# Side-chain chemistry at an antibody interface with a bacterial ParA family protein

The site on this bacterial ParA family protein posed a problem of mixed chemistry. Its helices and loops set glutamates close to arginines and lysine, with hydrophobic and hydroxyl-bearing side chains between them. An antibody Fv therefore had to accommodate both signs of charge while covering the nonpolar surface. All structures and outcomes described here were predicted computationally, and none was measured.

Target sequence: MFGKNKKIFEQKGIGRNWRTLGIIGAGRGTGVTHFAVWAANYLTGVRRGKTAVLEWNRHGDFMHMAGFCGSIGKEMPYKILEADYYVQAGAKELAECLNGNYRYIIVDYGEITGQGFTDCARCDLKVIVGSLSEWRAEAFLKVVREGEKRDKSWKYAAVFGSEETRESIEKSYRIPVWRIPCAKDAFSITYADMIFLKELLGD

Starting Fv: VH: EVQLQQSGPELVKPGASVKMSCKASGYTFTDYYMNWVKQSHGKSLEWIGRIDADDDDTFYNQKFKGKATLTVDKSSRTAHMELRSLTSADSALYFCVRTDGKYSPVFKYWGQGTTVTVSS VL: DILLTQSPAILSVSPGERVSFSCRASQSVFNQLHWYQQRTNGSPRLVIKYASTLESGIPSRFSGSGSGTDFTLSINSVESEDIADYYCQQTFSLPFTFGGGTKLEIK

In silico complex, binder last:
Amino acid sequence: MFGKNKKIFEQKGIGRNWRTLGIIGAGRGTGVTHFAVWAANYLTGVRRGKTAVLEWNRHGDFMHMAGFCGSIGKEMPYKILEADYYVQAGAKELAECLNGNYRYIIVDYGEITGQGFTDCARCDLKVIVGSLSEWRAEAFLKVVREGEKRDKSWKYAAVFGSEETRESIEKSYRIPVWRIPCAKDAFSITYADMIFLKELLGD
Amino acid sequence: EVQLQQSGPELVKPGASVKMSCKASGYTFTDYYMNWVKQSHGKSLEWIGRIDADDDDTFYNQKFKGKATLTVDKSSRTAHMELRSLTSADSALYFCVRTDGKYSPVFKYWGQGTTVTVSS
Amino acid sequence: DILLTQSPAILSVSPGERVSFSCRASQSVFNQLHWYQQRTNGSPRLVIKYASTLESGIPSRFSGSGSGTDFTLSINSVESEDIADYYCQQTFSLPFTFGGGTKLEIK
Repeated sequence: MFGKNKKIFEQKGIGRNWRTLGIIGAGRGTGVTHFAVWAANYLTGVRRGKTAVLEWNRHGDFMHMAGFCGSIGKEMPYKILEADYYVQAGAKELAECLNGNYRYIIVDYGEITGQGFTDCARCDLKVIVGSLSEWRAEAFLKVVREGEKRDKSWKYAAVFGSEETRESIEKSYRIPVWRIPCAKDAFSITYADMIFLKELLGD
Repeated sequence: EVQLQQSGPELVKPGASVKMSCKASGYTFTDYYMNWVKQSHGKSLEWIGRIDADDDDTFYNQKFKGKATLTVDKSSRTAHMELRSLTSADSALYFCVRTDGKYSPVFKYWGQGTTVTVSS
Repeated sequence: DILLTQSPAILSVSPGERVSFSCRASQSVFNQLHWYQQRTNGSPRLVIKYASTLESGIPSRFSGSGSGTDFTLSINSVESEDIADYYCQQTFSLPFTFGGGTKLEIK
């Protein structure tokens, strides 16, 4: 992205090690599950770290995906490409993953709830996924402006909207906002995807 | 209490420059943007731009690029705006404004304003 | 740039009457629309933020409504201290823009 402030990139890429990544959506239809799968494929394929993905206190999306991808076994975790997927996961499964040899643990908290947000806050790195479409931008922007007590481990990323809108919000709300590439196949990592995820998630 | 104390009125000649100040108190200066607003004759309001007090990052309304320059002095917790090549159209009341939160665009704390009069 | 059109330019009402101020945006600003009061020789004062949220310290006779392109500020029983100019402002898109203002007069 031409003209980006180098200070923003330096702050985003401070190179602190993190192990747990919480992903939570500001509103419905923001693509939290897609983002989680996409991040898992980046972390396994590009960063080459053993990765678990936990569907927090829910099942359905990963179960459907596992079935669609031809997963034979019914035992957890489901292995899809190079990542291990845990459906209906909670504190027990997270503790087991933390005691295991996973380099990265992604937790998909779904749409923001009071308890889900509290649980997400305990992760090392947290990504709030929202939308800049006209119908959904309000939900995302409310979450952004309520974040005065959040530290730099919280990241704000959004689907849809124009780059002009993303830049305007970033420059007016005084917080970095990433625009998630549209129409993404979560199982395919392009070079541009790699650059985006490297900047968002740190190296 | 958050307070923004602006410098006094300026009477200047066409073609000159003026630099006004906005001294902040009652909060952590480097946590917020400082915005500047022009109020012209007829009372219309125009946003000039803003500066991040932490890293001096600035953003200008296109209409004021080349006219206004925003700076901050962290040690004195003071924001400055310089207007150059003054004309009668620059005669106005100028406000500095802080937002209501660190991650919010809403204008809440206004200075008392600095009057600039450009006389021929 | 997003144009905000305020109407009418002047409102004249009797004390105790209800008054409404109109602000129309040239494109949607969702709820990112704020209202300011400016008394003679004073600085603007935030009254309503995010279309409908009453700012702390503002009397409850003030309220705001609307979303998208059409917004209204209301005072349900006007008092003499409400004599002022009223401005809307959008903060959805840079540059931030203001309406032309509506002057409230009391007869």

Residues are numbered sequentially along each chain, without an antibody numbering scheme. Binder residues carry the prefix VH or VL, and unprefixed residues belong to the target. Each variant was compared with the template, the best design up to that point.

## 1. VL position 32: isoleucine

Isoleucine in place of VL Gln32 was predicted to impair binding severely. The CDR-L1 glutamine had formed a hydrogen bond with the target's Tyr173, which a hydrocarbon side chain cannot do. The variant could not be placed reliably on the target, so its contacts were unknown, but the result suggested a need for a polar group here. The starting design remained the template.

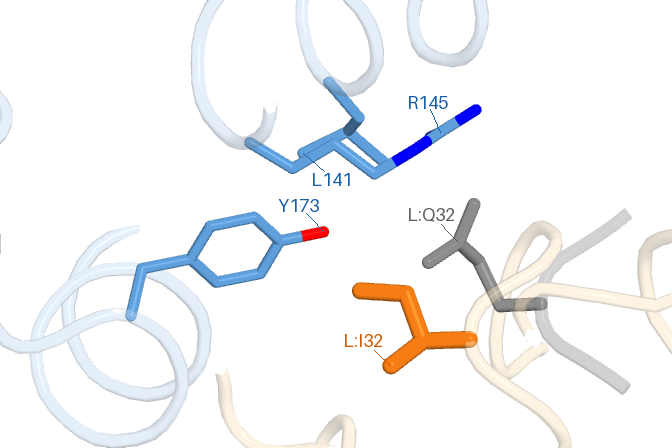
Isoleucine (new, orange) in place of VL Gln32 (old, gray), with target residues Leu141, Arg145 and Tyr173 in blue. Here and below, any dashes link polar atoms that lie close in one sampled model; the text goes by what most predictions agree on, which may be fewer bonds.

## 2. VH position 104: asparagine

With asparagine in place of VH Ser104, the modelled interaction became stronger. The CDR-H3 serine had only grazed Ser172 and Tyr173, and the asparagine lay just as lightly against Arg145, but the pose shifted. VH Arg50 gained a hydrogen bond to the Ser172 backbone, VH Asp55 formed a salt bridge with Arg174, and VH Asp57 settled against that arginine. Meanwhile, the backbones of VH Thr30 and VH Asp31 released Arg174, and VH Tyr33 lost its hydrogen bond to the Lys171 backbone. The benefit probably came from this repositioning. The variant became the template.

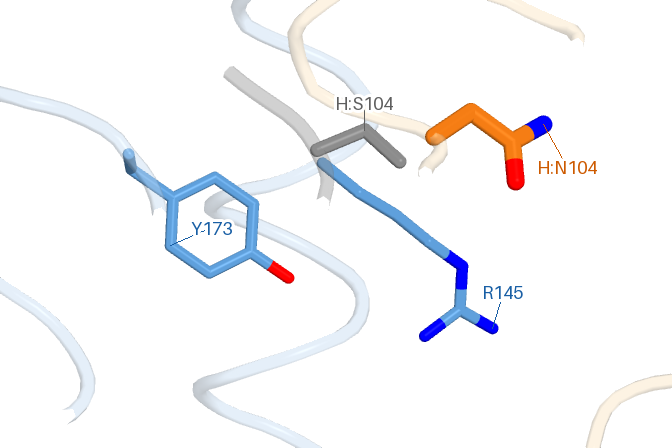
Asparagine in place of VH Ser104, with target Arg145 and Tyr173.

## 3. VH position 102: arginine

Arginine in place of VH Lys102 left predicted binding essentially unchanged. Both CDR-H3 residues bonded to Glu148 through their backbone, an interaction that need not depend on the side chain. The arginine also brought its positive charge near Arg174, while VH Tyr33 gained packing there, and these effects may have cancelled. The lysine was kept.

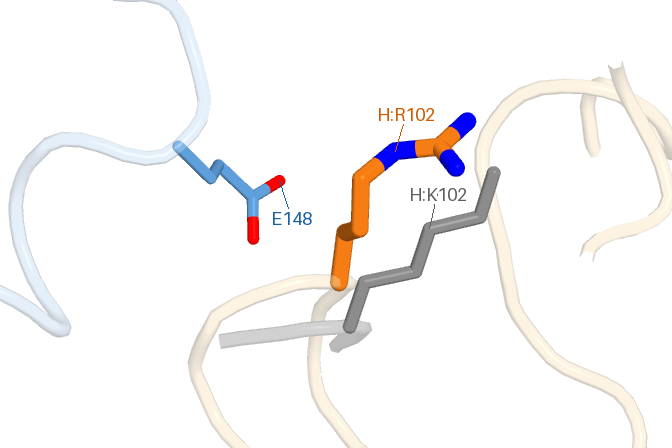
Arginine in place of VH Lys102, with target Glu148.

## 4. VH position 101: tyrosine

The variant with tyrosine in place of VH Gly101 came out behind in the prediction. The ring rested on Glu148, which the glycine had scarcely reached, and contacts with Tyr173 formed through VH Pro105 and VL Gln32. However, VH Tyr103 lost its packing on Arg145 and Gly147, and VL Phe92 left Leu141. Added bulk in CDR-H3 seemed to disturb its neighbours, and the replacement was discarded.

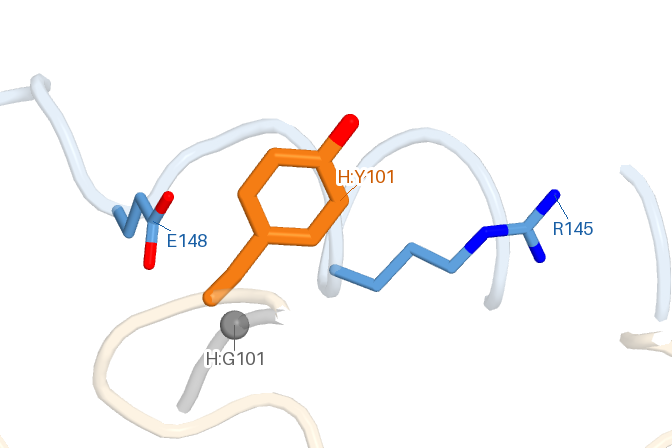
Tyrosine in place of VH Gly101, with target Arg145 and Glu148.

## 5. VL position 30: glutamate

Glutamate in place of VL Phe30 was predicted to diminish binding sharply. The CDR-L1 phenylalanine had covered Glu134, Ala137, Leu141 and Thr165, whereas the glutamate made no persistent contact. The pose moved, and CDR-H2 lost interactions with Ser172 and Arg174. A carboxylate was presumably ill suited to a partly nonpolar patch that already held an acid. The template stood.

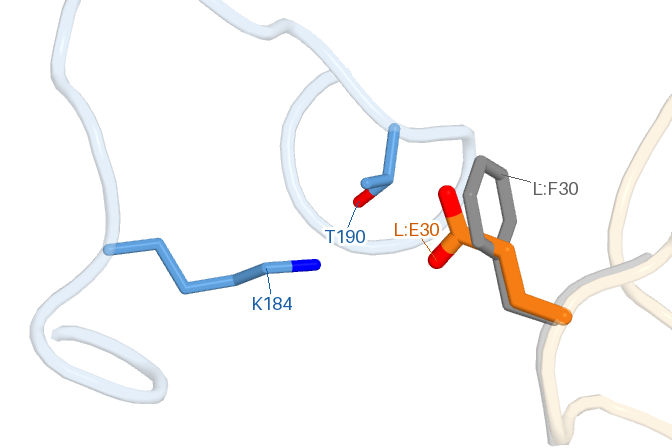
Glutamate in place of VL Phe30, with the old binder superposed on the new pose and target Lys184 and Thr190 drawn.

## 6. VL position 32: glutamate

The modelled interaction was about equally strong with glutamate in place of VL Gln32. In the current template the glutamine packed against Leu141; the glutamate instead formed a salt bridge with Arg145 and a hydrogen bond with Tyr173. The cost of stripping water from a charge may have offset these gains. Together with the isoleucine variant, this pointed to a preference for polarity, charged or neutral. Glutamine was retained.

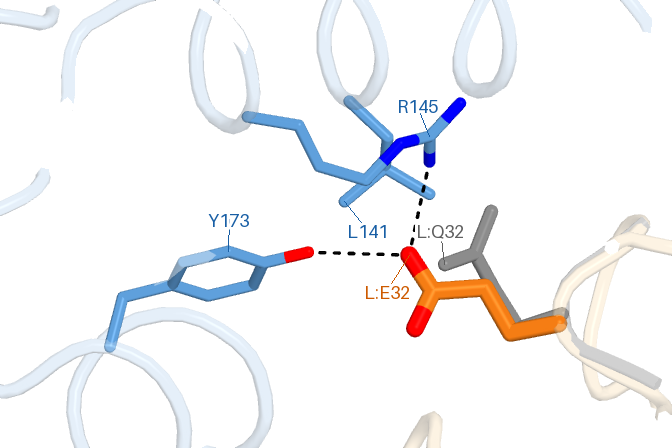
Glutamate in place of VL Gln32, with target Leu141, Arg145 and Tyr173.

## 7. VH position 31: lysine

Lysine in place of VH Asp31 made no appreciable difference to predicted binding. Both residues only brushed Glu148, so reversing the charge produced no salt bridge. This CDR-H1 position apparently lay too far toward the rim for its charge to matter, and the template was unchanged.

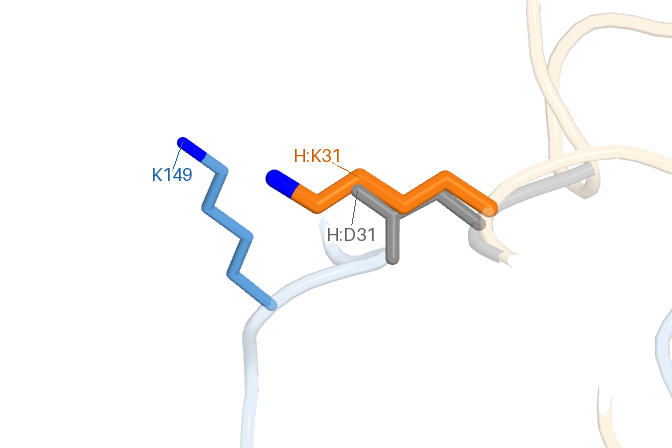
Lysine in place of VH Asp31, with target Lys149.

## 8. VH position 101: lysine

Placing lysine in place of VH Gly101 made the modelled interaction much weaker. The glycine had been near Glu148, but the lysine ended up in marginal contact with Arg145 in an altered pose. VH Arg50 gave up the backbones of Lys171 and Ser172 for a salt bridge with Glu148. VH Asp52 lost its salt bridge with Arg174 and, along with VH Asp55, paired with Lys149. As with tyrosine, the loop probably needed the small size or flexibility of glycine, which was kept.

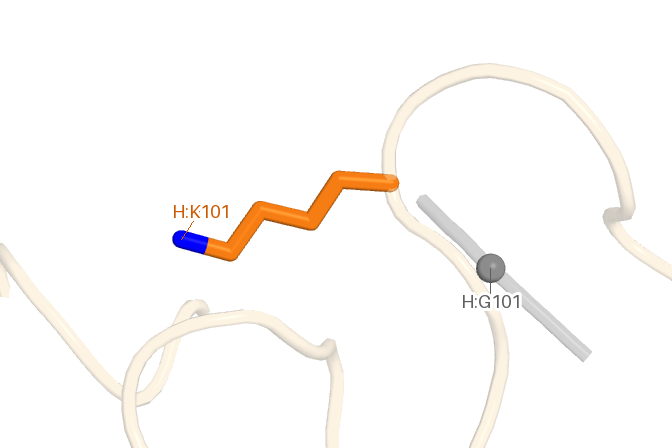
Lysine in place of VH Gly101, with the old binder superposed on the new pose and no target residue near enough to draw.

## 9. VH position 55: glutamate

Glutamate in place of VH Asp55 was predicted to impair binding. The CDR-H2 aspartate had formed a salt bridge with Arg174, but the longer acid hardly met it. More distant contacts also lapsed: VH Tyr103 with Tyr173, VL Phe30 with Leu141, and VL Ser93 with Ser168. The charge was the same, so the extra methylene probably spoiled the fit. Aspartate stayed in the template.

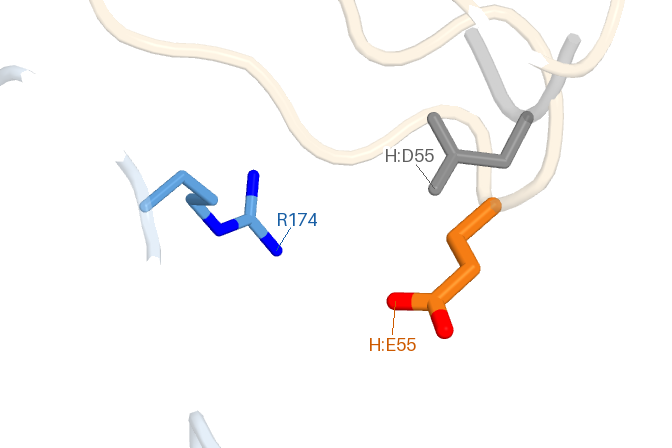
Glutamate in place of VH Asp55, with target Arg174.

## 10. VH position 103: tryptophan

With tryptophan in place of VH Tyr103, the variant came out level in the prediction. The indole preserved the tyrosine's packing on Arg145, Gly147, Glu148, Tyr173 and Ile175, and extended it to Val144. Hydrogen bonds were lost, however, between VH Arg50 and the Lys171 backbone and between the VH Lys102 backbone and Glu148. Wider coverage may have been balanced by these losses, and the replacement was not adopted.

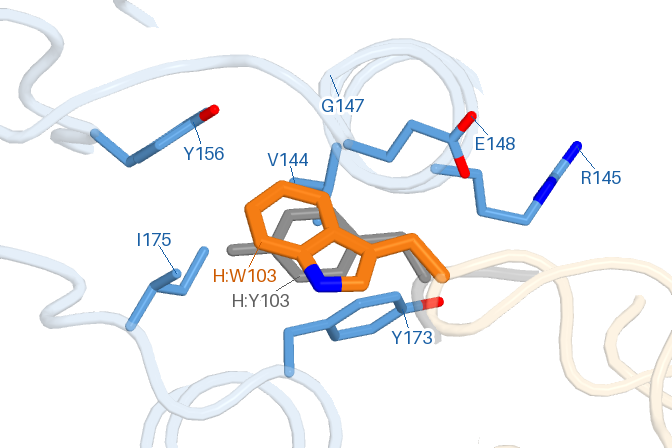
Tryptophan in place of VH Tyr103, with target residues including Val144, Arg145, Glu148, Tyr173 and Ile175.

## 11. VL position 30: aspartate

Aspartate in place of VL Phe30 fell far behind in the prediction. The ring that had covered Glu134, Ala137, Leu141 and Thr165 was gone, and no dependable pose emerged. Both acids had now fared badly here, although neither separated the loss of the ring from possible repulsion by Glu134 and Glu138. Phenylalanine was retained.

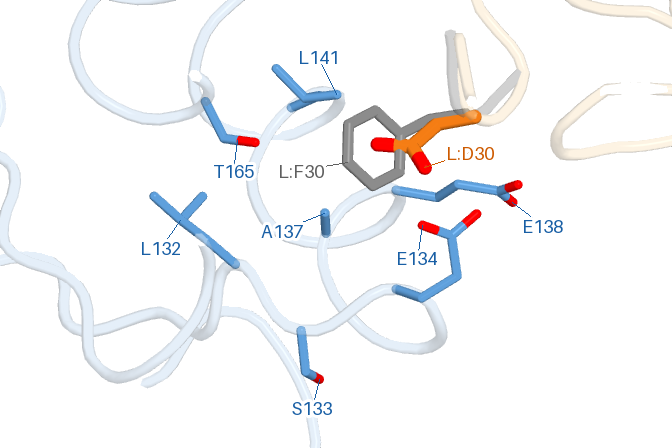
Aspartate in place of VL Phe30, superposed on the earlier design's pose, with target residues including Glu134, Ala137, Glu138, Leu141 and Thr165.

## 12. VH position 50: threonine

Predicted binding was greatly diminished by threonine in place of VH Arg50. The CDR-H2 arginine had donated hydrogen bonds to the backbones of Lys171 and Ser172, while the short threonine maintained no contact. In the shifted pose, VH Asp55 and VH Asp57 lost their salt bridges with Arg174, and new packing by VH Tyr33, VH Tyr103 and VH Pro105 did not compensate. The arginine's reach probably helped hold the Fv in register, and it was kept.

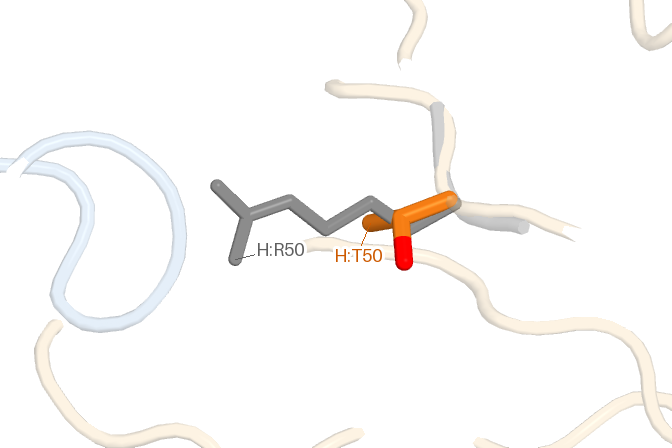
Threonine in place of VH Arg50, with the old binder superposed on the new pose and no target residue within drawing range.

## 13. VL position 96: tryptophan

Tryptophan in place of VL Phe96 was predicted neither to boost nor to diminish binding appreciably. Either CDR-L3 ring made only glancing contact with Ser172, so the larger one apparently found no further surface to cover. The template did not change.

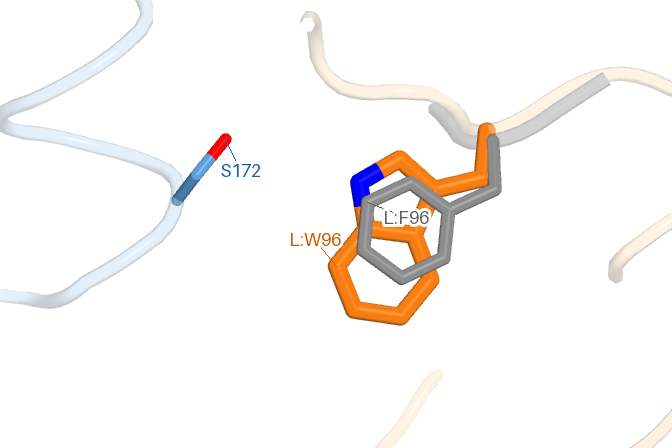
Tryptophan in place of VL Phe96, with target Ser172.

## 14. VH position 33: tryptophan

For tryptophan in place of VH Tyr33, the modelled interaction held roughly steady. The CDR-H1 tyrosine had skimmed Ser172 and Arg174, whereas the indole lay against Arg174. VH Asn104 gained contact with Arg145, as did VH Pro105 and VL Gln32 with Tyr173. In exchange, VH Tyr103 left Tyr173, and VL Phe30 and VL Phe92 left Leu141. The contacts seemed merely to have been redistributed, and the variant was set aside.

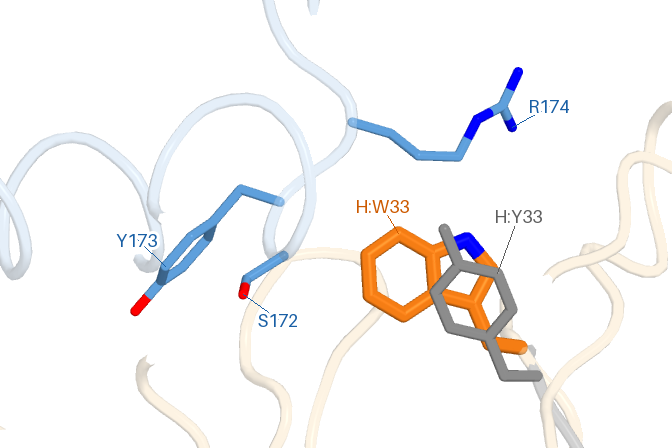
Tryptophan in place of VH Tyr33, with target Ser172, Tyr173 and Arg174.

## 15. VH position 33: glutamine

Glutamine in place of VH Tyr33 was predicted to improve binding. It packed against Arg174, which the tyrosine had only skimmed. VH Arg50 also closed on Arg174 despite their like charges, and VH Lys102 packed on Glu148. VH Asp55 lost its salt bridge and VH Asp57 its packing with Arg174, while VH Tyr103 left Arg145. Because tryptophan had also reached Arg174 without benefit, that contact alone did not explain the gain; a slimmer polar side chain may have suited the charged surroundings better. This variant became the template.

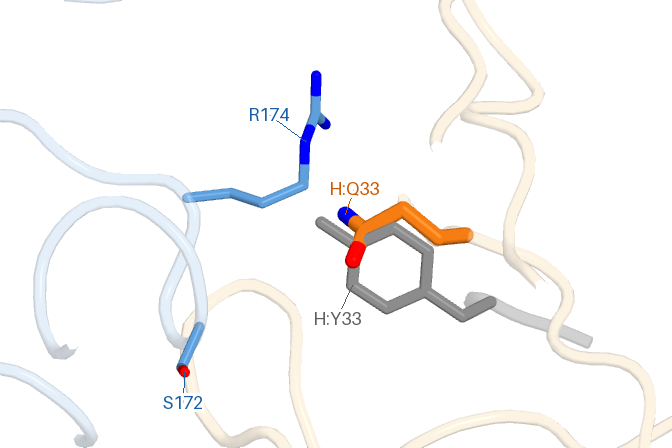
Glutamine in place of VH Tyr33, with target Ser172 and Arg174.

## The resulting design and the preferences of the site

The best design carried asparagine in place of VH Ser104 and glutamine in place of VH Tyr33. It came out far ahead of the starting Fv in the prediction, and its interface was modelled with confidence.

Final Fv: VH: EVQLQQSGPELVKPGASVKMSCKASGYTFTDYQMNWVKQSHGKSLEWIGRIDADDDDTFYNQKFKGKATLTVDKSSRTAHMELRSLTSADSALYFCVRTDGKYNPVFKYWGQGTTVTVSS VL: DILLTQSPAILSVSPGERVSFSCRASQSVFNQLHWYQQRTNGSPRLVIKYASTLESGIPSRFSGSGSGTDFTLSINSVESEDIADYYCQQTFSLPFTFGGGTKLEIK

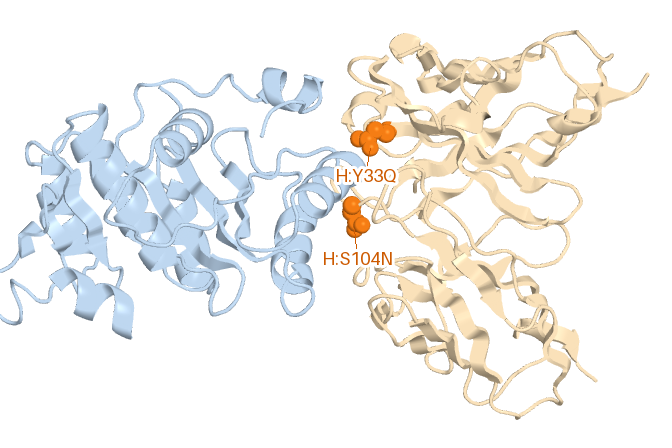
The whole final complex, with the target in pale blue, the binder in pale orange and the side chains that differ from the start as orange spheres.

The predictions favored a polar, charged CDR-H2 facing the target's Lys171 to Arg174 segment. VH Arg50 supplied a long hydrogen-bond donor to the backbone, while VH Asp52 and VH Asp57 formed salt bridges with Arg174, against which VH Gln33 packed. Aspartate was preferred to glutamate at VH 55, although its own salt bridge was absent from the final model. In CDR-H3, the favored combination was glycine at VH 101, tyrosine or tryptophan at VH 103 over Gly147, Glu148 and Ile175, and asparagine at VH 104 beside Arg145. The light chain did best with phenylalanine at VL 30 over Glu134, Ala137 and Thr165, and a polar side chain at VL 32 able to bond with Tyr173.

The predictions argued against acids at VL 30, a hydrophobic replacement at VL 32, large side chains at VH 101 and a short one at VH 50. Larger rings and additional salt bridges did not in themselves boost modelled binding, so a new contact had to be weighed against what the rest of the interface gave up.